# Reading mutations in a nanobody against a DUF5329 protein

Target, a DUF5329 family protein from Desulfocapsaceae: MKVFLLSLIFFATTTTNLAASENRANEEIDYLLNYISESGCTFIRNGKEYPSTKAAEHLQYKYGKVKNRIPDADTFIAKIASASSITRKQYEVQCGDERLPSGKWLKDALESFRLESRHS

Starting nanobody: QVQLQESGGGLVQAGGSLRLSCAASGRTLGLYNIGWFRQAPGKEREFVATIRWISGKTYYTDSVKGRFTISRDNAKNTVYLQMNSLKPDDTAVYYCAAARLGSSKITEPSEADYWGQGTQVTVSS

A model of the two together, with the target as the first chain:
């Protein structure tokens, strides 16, 4: 009886930790996709310009194809949102008169989100 | 939705100082450049100062350069306007405003998506 209860607690704890990790990754990646979509910035991919909503749609599509290999938001930025896997050109974002690599921009946004989440 | 709450206005003698605060809450604040506008009686709302979220670069209307300083505290989600060497011509309702990062016309009131309620600044001679 006690051994079965310990086994059930162990399974529940393990399942809860995996679900919490997956929920955190989903939450942070959804945040970043929304951050892109709502920015009103222009996104540069392989020399072409895209509005913020189209850029978010493209990254969501790219992410969806390999989601099982992207365990967290840091990997999403590095593998999906920073550069073309084909041309290896960095993605860039133009916000008004300011232009920078999209990967740096999103890394800073993720850091701010994590700090704000700690205070809730 | 973003909510903006100004504070720090009041009555001050010419040559004095005030510090305005704009506390921001709501959706992602890093999506917006937050700045200050003012409206004197019978006049159009005019740009005063803004700070770009990404770079921290500051912009001022000519009449306040050297006297006003805009800054931000990201931990408190607050943008400040330090107003020194105040003149009677600075008398106005001061508004904070939030415009999307992608806006290229940071001095235009029509580009702002959100406004605070305003705080009165009165500078007596």
């Amino acid at each position: 009886m006690k051994v079965f209860l310990l086994s059930l607690i162990f399974f529940a704890t393990t399942t809860t930790n995996l679900a919490a990790s997956e929920n955190r990754a989903n939450e942070e990646i959804d945040y970043l996709l929304n951050y892109i979509s709502e920015s009103g910035c222009t996104f540069i991919r392989n020399g072409k310009e895209y509005p913020s909503t189209k850029a978010a749609e493209h990254l969501q599509y790219k992410y969806g194809k390999v989601k099982n290999r992207i365990p967290d938001a840091d990997t999403f930025i590095a593998k999906i949102a920073s550069a073309s896997s084909i041309t290896r050109k960095q993605y860039e974002v133009q916000c008004g008169d300011e232009r920078l690599p999209s990967g740096k921009w999103l890394k800073d946004a993720l850091e701010s989100f994590r700090l704000e989440s700690r205070h809730s | 939705q973003v909510q903006l709450q100004e504070s720090g206005g009041g009555l001050v003698q010419a040559g004095g100082s005030l510090r305005l605060s704009c506390a921001a809450s709501g959706r992602t604040l890093g999506l917006y450049n937050i700045g200050w506008f003012r409206q004197a009686p019978g006049k159009e709302r005019e740009f005063v100062a803004t700070i770009r979220w990404i770079s921290g670069k500051t912009y001022y209307t000519d009449s306040v350069k050297g006297r006003f300083t805009i800054s931000r505290d990201n931990a408190k989600n607050t943008v400040y306007l330090q107003m020194n060497s105040l003149k009677p011509d600075d008398t106005a309702v001061y508004y904070c405003a939030a415009a999307r990062l992608g806006s290229s016309k940071i001095t235009e009131p029509s580009e702002a998506d959100y406004w605070g309620q305003g705080t009165q600044v009165t500078v007596s001679s």

The target site combines helical residues, including Tyr31, Tyr35, Glu38, Ser39 and Trp105, with strand residues Cys95, Glu98 and Leu100 and the adjoining loops. Numbering runs sequentially along each chain, not by an antibody scheme. All structures and outcomes here are computed predictions, not laboratory measurements. Each variant is compared with the baseline, the best design so far.

## Variant 1

Is binding impaired by changing binder leucine 31 to phenylalanine?

Result: Not at all; it is predicted to improve. In CDR1, Leu31 rests against target Tyr35, Glu38 and Ser39, whereas Phe31 meets target Tyr31 and Tyr35. An aromatic ring plausibly suits these tyrosines, although other contacts also shift. This variant becomes the baseline.

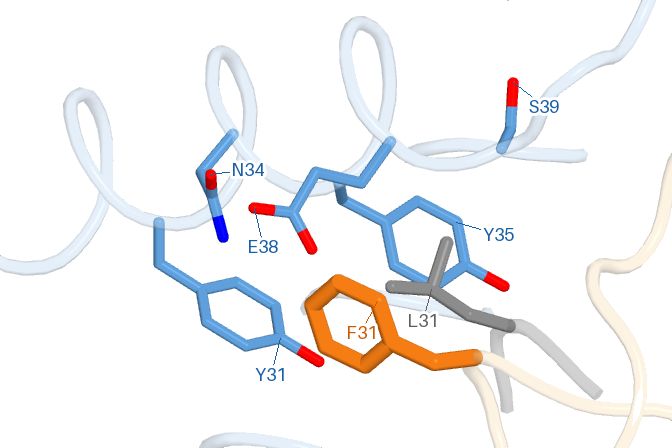
Leucine 31 (gray) to phenylalanine (orange), with target residues including Tyr31 and Tyr35 in blue. Only one of the repeated predictions is pictured each time, with dashes for its possible hydrogen bonds; only those that persist from model to model count as bonds in the text.

## Variant 2

Does the binder gain or lose affinity with arginine 27 to asparagine?

Result: It loses much of its predicted affinity. Arg27 in CDR1 forms a salt bridge with target Glu38, which a short, neutral asparagine cannot reproduce. That is a likely cause, but the variant has no reliable pose to inspect.

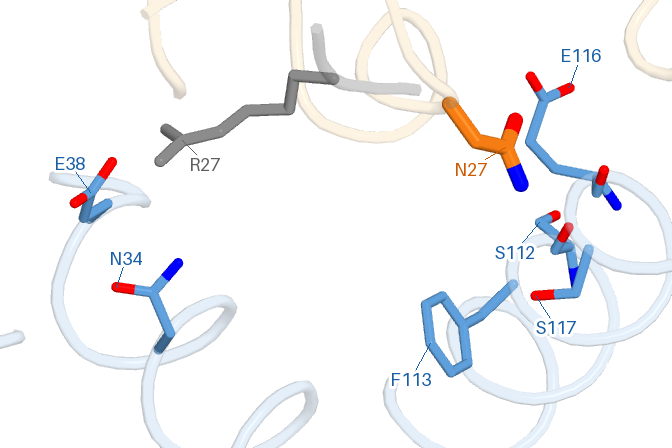
Arginine 27 to asparagine, overlaid on the earlier pose near target Glu38 and Glu116.

## Variant 3

Good or bad for binding: binder glycine 30 to serine?

Result: Neither; predicted binding is about the same. Ser30 keeps this CDR1 position's backbone hydrogen bond to target Tyr35 and adds a hydrogen bond to target Tyr31. Extra contacts need not bring a net benefit, and Gly30 stays.

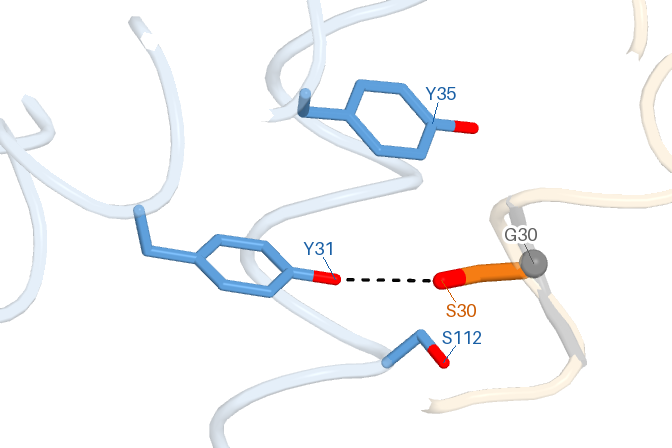
Glycine 30 to serine, with target Tyr31, Tyr35 and Ser112.

## Variant 4

Is this binder improved by arginine 100 to serine together with leucine 101 to glycine?

Result: It appears not; predicted binding worsens sharply. In CDR3, Arg100 hydrogen-bonds to the backbone of target Glu38, and Leu101 sits against target Cys95 and Trp105. With both side chains cut back, the binder cannot be placed confidently. Neither mutation can be blamed alone.

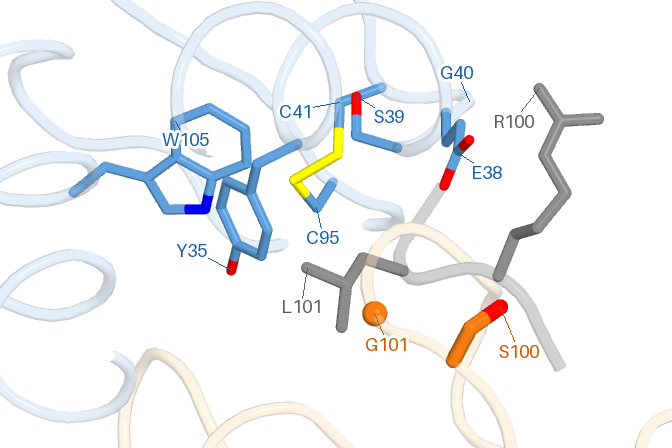
Arginine 100 to serine and leucine 101 to glycine, with target Glu38, Cys95 and Trp105.

## Variant 5

A quick check on binder phenylalanine 31 to serine: gain, loss or wash?

Result: A large predicted loss. Ser31 still meets target Tyr35 but no longer target Tyr31, and binder Arg27 loses its salt bridge to target Glu38. A small polar side chain probably covers too little of the aromatic patch to steady CDR1.

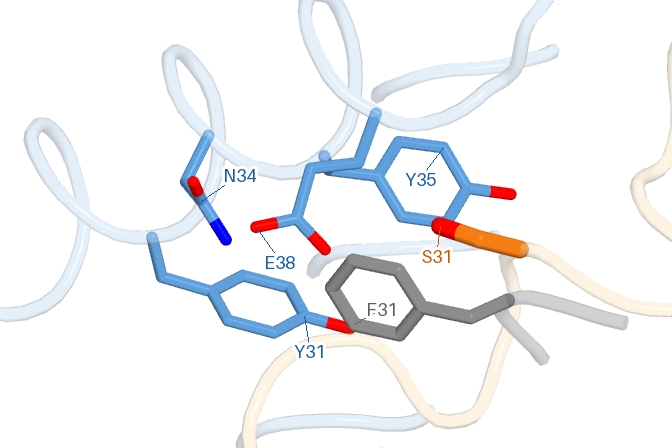
Phenylalanine 31 to serine, with target Tyr31, Tyr35 and Glu38.

## Variant 6

Is binding impaired by changing binder leucine 101 to lysine?

Result: Yes, it is predicted to be severely impaired. Leu101 contacts target Cys95 and Trp105 while its backbone bonds to that of target Ser39. No trustworthy pose emerges with lysine, perhaps because burying a charge against this nonpolar surface is costly.

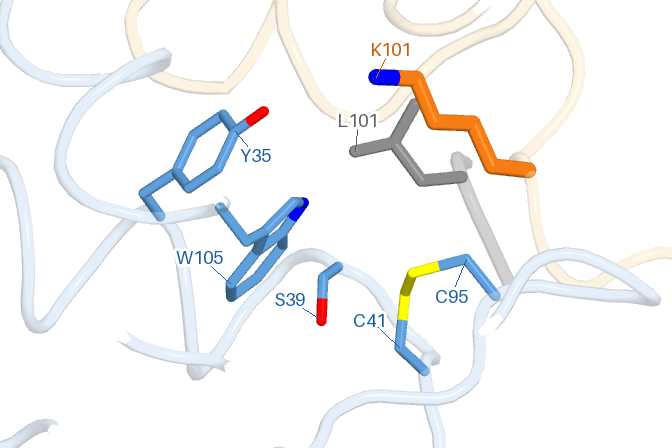
Leucine 101 to lysine, overlaid on the earlier pose near target Cys95 and Trp105.

## Variant 7

Does the binder gain or lose affinity with isoleucine 34 to methionine plus aspartate 113 to lysine?

Result: It gains predicted affinity. Position 34 in CDR1 has no stable target contact before or after. In CDR3, Asp113 has none either, while Lys113 just grazes target Glu38. Replacing negative with positive charge near a glutamate may help, but the two effects are not separated. Both mutations enter the baseline.

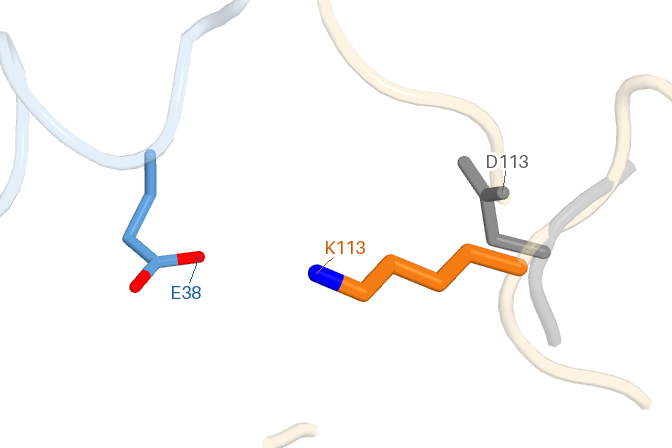
Aspartate 113 to lysine, with target Glu38.

## Variant 8

Good or bad for binding: binder phenylalanine 31 to isoleucine with arginine 52 to lysine?

Result: Bad, by a wide predicted margin. In the baseline, Phe31 lies against target Tyr31, Tyr35 and Glu38, while Arg52 in CDR2 pairs with target Glu98 and hydrogen-bonds to the backbone of target Cys95. The variant docks differently, with Ile31 at target Tyr61 and Gly64 and Lys52 at target Asp30 and Asn34. Either mutation, or both, may undo the original fit.

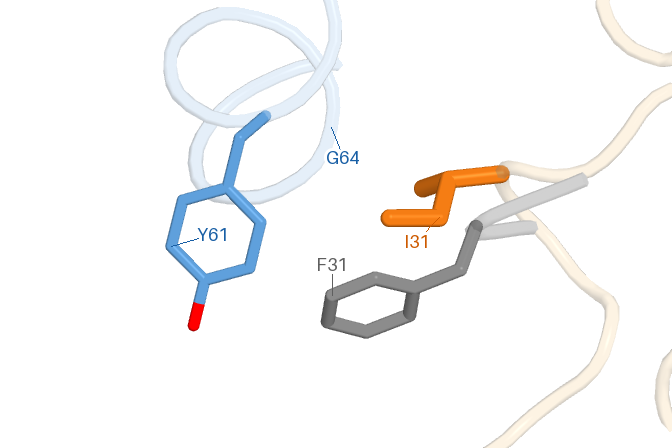
Phenylalanine 31 to isoleucine, with the old binder overlaid on the new pose near target Tyr61 and Gly64.

## Variant 9

Is this binder improved by serine 104 to threonine?

Result: It appears not; modelled binding is far worse. Ser104 in CDR3 makes no lasting target contact, yet the variant has no dependable pose. The contacts do not explain this; threonine's branching might disturb the loop's shape.

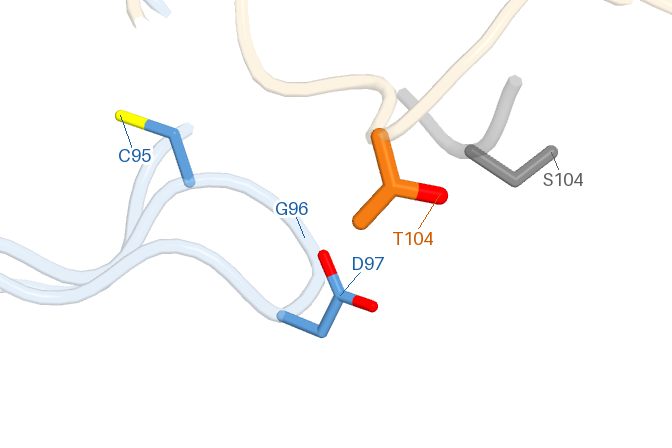
Serine 104 to threonine, overlaid on the earlier pose near target Cys95, Gly96 and Asp97.

## Variant 10

Binder arginine 27 to tyrosine with glycine 30 to methionine: gain, loss or wash?

Result: A large predicted loss. Tyr27 trades the salt bridge with target Glu38 for a hydrogen bond to target Asn34. Met30 spreads over target Tyr31, Tyr35, Ala109 and Ser112. Losing the charge pair would fit variant 2, although methionine may also contribute.

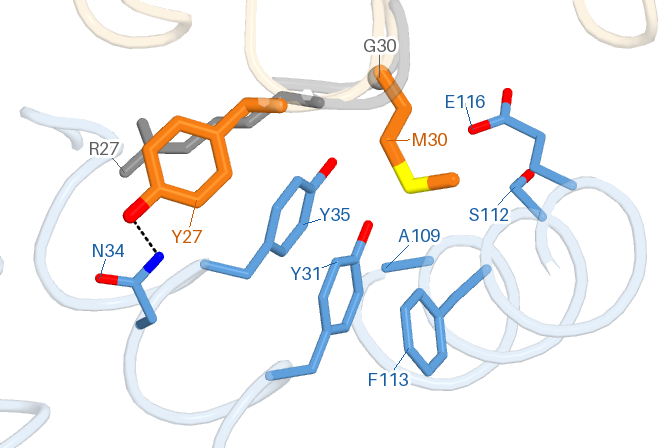
Arginine 27 to tyrosine and glycine 30 to methionine, with target Tyr31, Asn34 and Tyr35.

## Variant 11

Is binding impaired by changing binder isoleucine 106 to lysine?

Result: Not at all; predicted binding is enhanced. Neither residue at this CDR3 position steadily touches the target. Nearby, binder Arg100 gives up its bond to the backbone of target Glu38 and settles against target Ser39 and Gly40. The benefit may be indirect, as the contacts offer no clear cause. Lys106 joins the baseline.

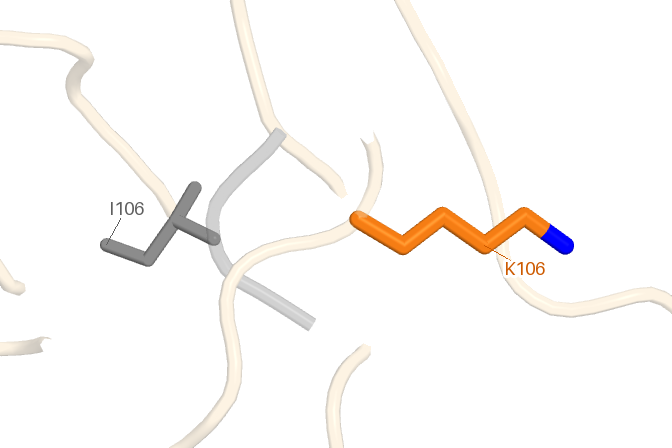
Isoleucine 106 to lysine, with the old binder overlaid on the new pose and no target residue close enough to draw.

## Variant 12

Does the binder gain or lose affinity with glycine 102 to isoleucine?

Result: It loses predicted affinity heavily. Gly102 in CDR3 shares a backbone-to-backbone hydrogen bond with target Ser39. The variant's placement is uncertain, but a bulky side chain probably obstructs such a close approach.

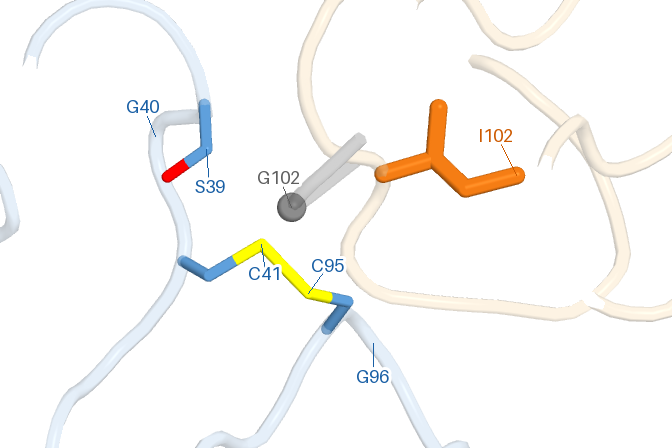
Glycine 102 to isoleucine, overlaid on the earlier pose near target Ser39, Gly40 and Cys41.

## Variant 13

Good or bad for binding: binder phenylalanine 31 to tryptophan with glycine 102 to valine?

Result: Very bad, as predicted. The mutations alter both the ring against target Tyr31 and Tyr35 and the glycine bonded to target Ser39, leaving no convincing pose. Variant 12 suggests valine could be enough to cause this, so tryptophan's own effect is unknown.

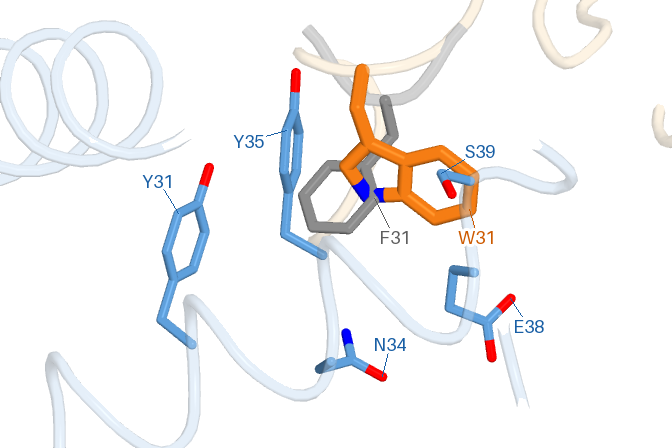
Phenylalanine 31 to tryptophan, overlaid on the earlier pose near target Tyr31 and Tyr35.

## Variant 14

Is this binder improved by phenylalanine 31 to leucine?

Result: It appears not; predicted binding falls steeply. Leu31 keeps contact with target Tyr35 but loses target Tyr31 and Glu38. Binder Arg27 also leaves target Glu38 for target Phe113 and Glu116. This reversal of variant 1 supports a preference for an aromatic ring.

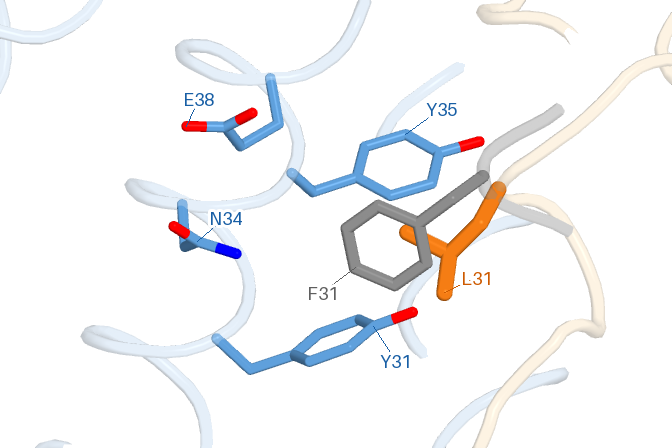
Phenylalanine 31 to leucine, with target Tyr31, Tyr35 and Glu38.

## Variant 15

A quick check on binder leucine 101 to isoleucine: gain, loss or wash?

Result: A predicted loss, though milder than with lysine. Ile101 retains target Tyr35 and Cys95 and adds packing against target Ser39 and Cys41, but misses target Trp105. Binder Gly30 and Arg52 also lose hydrogen bonds. Shape seems to matter here as well as hydrophobicity.

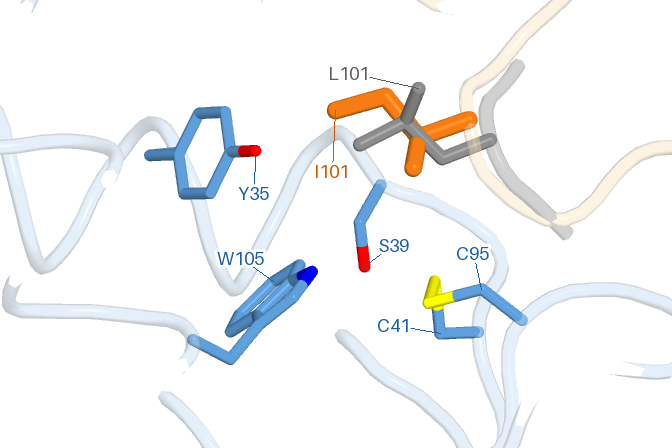
Leucine 101 to isoleucine, with target Tyr35, Cys41, Cys95 and Trp105.

## Variant 16

Is binding impaired by changing binder phenylalanine 31 to serine and lysine 105 to tyrosine?

Result: Yes, predicted binding is greatly impaired. Ser31 only brushes target Tyr31 and Tyr35, and Tyr105 in CDR3 loses the lysine's faint contact with target Asp97. Serine alone is damaging in variant 5, so it may account for the decline.

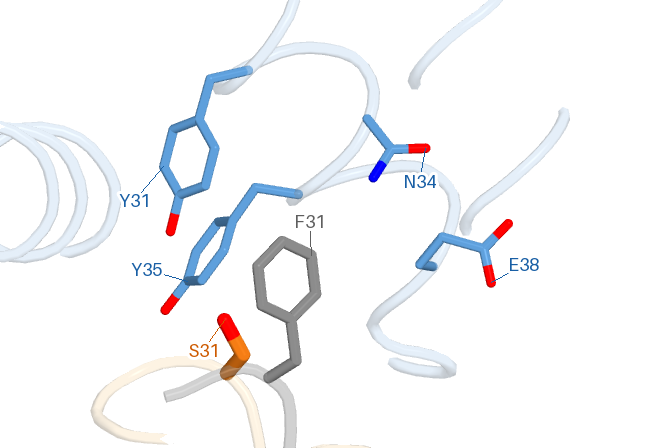
Phenylalanine 31 to serine, with target Tyr31, Asn34, Tyr35 and Glu38.

## Variant 17

Does the binder gain or lose affinity with leucine 101 to serine?

Result: It loses a great deal of predicted affinity. Leu101 nestles among target Tyr35, Cys95 and Trp105, whereas the variant cannot be positioned reliably. Serine is probably too small and polar to fill that space.

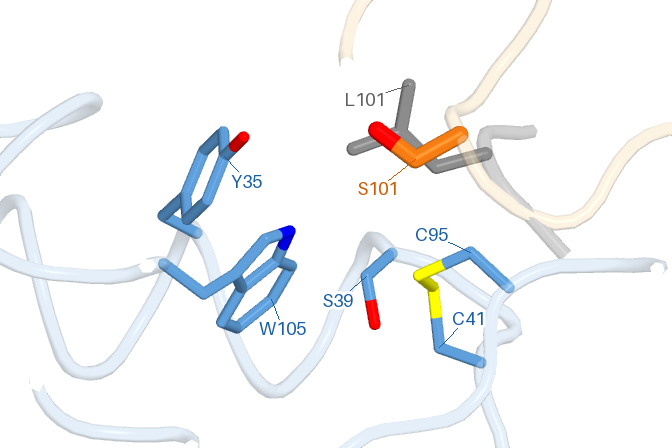
Leucine 101 to serine, with target Tyr35, Cys95 and Trp105.

## What this target wants

The best design is variant 11, predicted to bind far better than the start. It carries leucine 31 to phenylalanine, isoleucine 34 to methionine, isoleucine 106 to lysine and aspartate 113 to lysine.

Final nanobody: QVQLQESGGGLVQAGGSLRLSCAASGRTLGFYNMGWFRQAPGKEREFVATIRWISGKTYYTDSVKGRFTISRDNAKNTVYLQMNSLKPDDTAVYYCAAARLGSSKKTEPSEAKYWGQGTQVTVSS

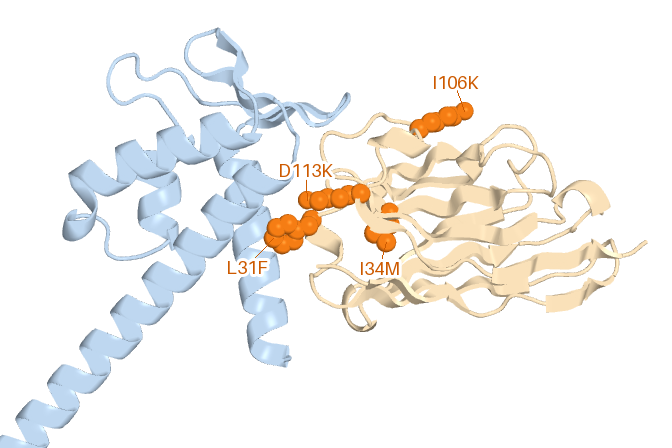
The final complex, with the target pale blue, the binder pale orange and side chains that differ from the start as orange spheres.

The predictions favor two nonpolar anchors on the binder: aromatic Phe31 against target Tyr31 and Tyr35, and Leu101 against target Tyr35, Cys95 and Trp105. Next to the leucine, they favor Gly102, whose backbone bonds to target Ser39.

Around these anchors, the modelled interface pairs positive side chains with target glutamates: binder Arg27 and Lys113 with Glu38, and binder Arg52 with Glu98. Of these, only Arg27 is tested alone. Binder Lys106 is favored without a steady contact, and position 30 tolerates serine.

The predictions argue against serine or leucine at binder position 31, removing the charge at 27, polar or beta-branched residues at 101, bulk at 102 and threonine at 104.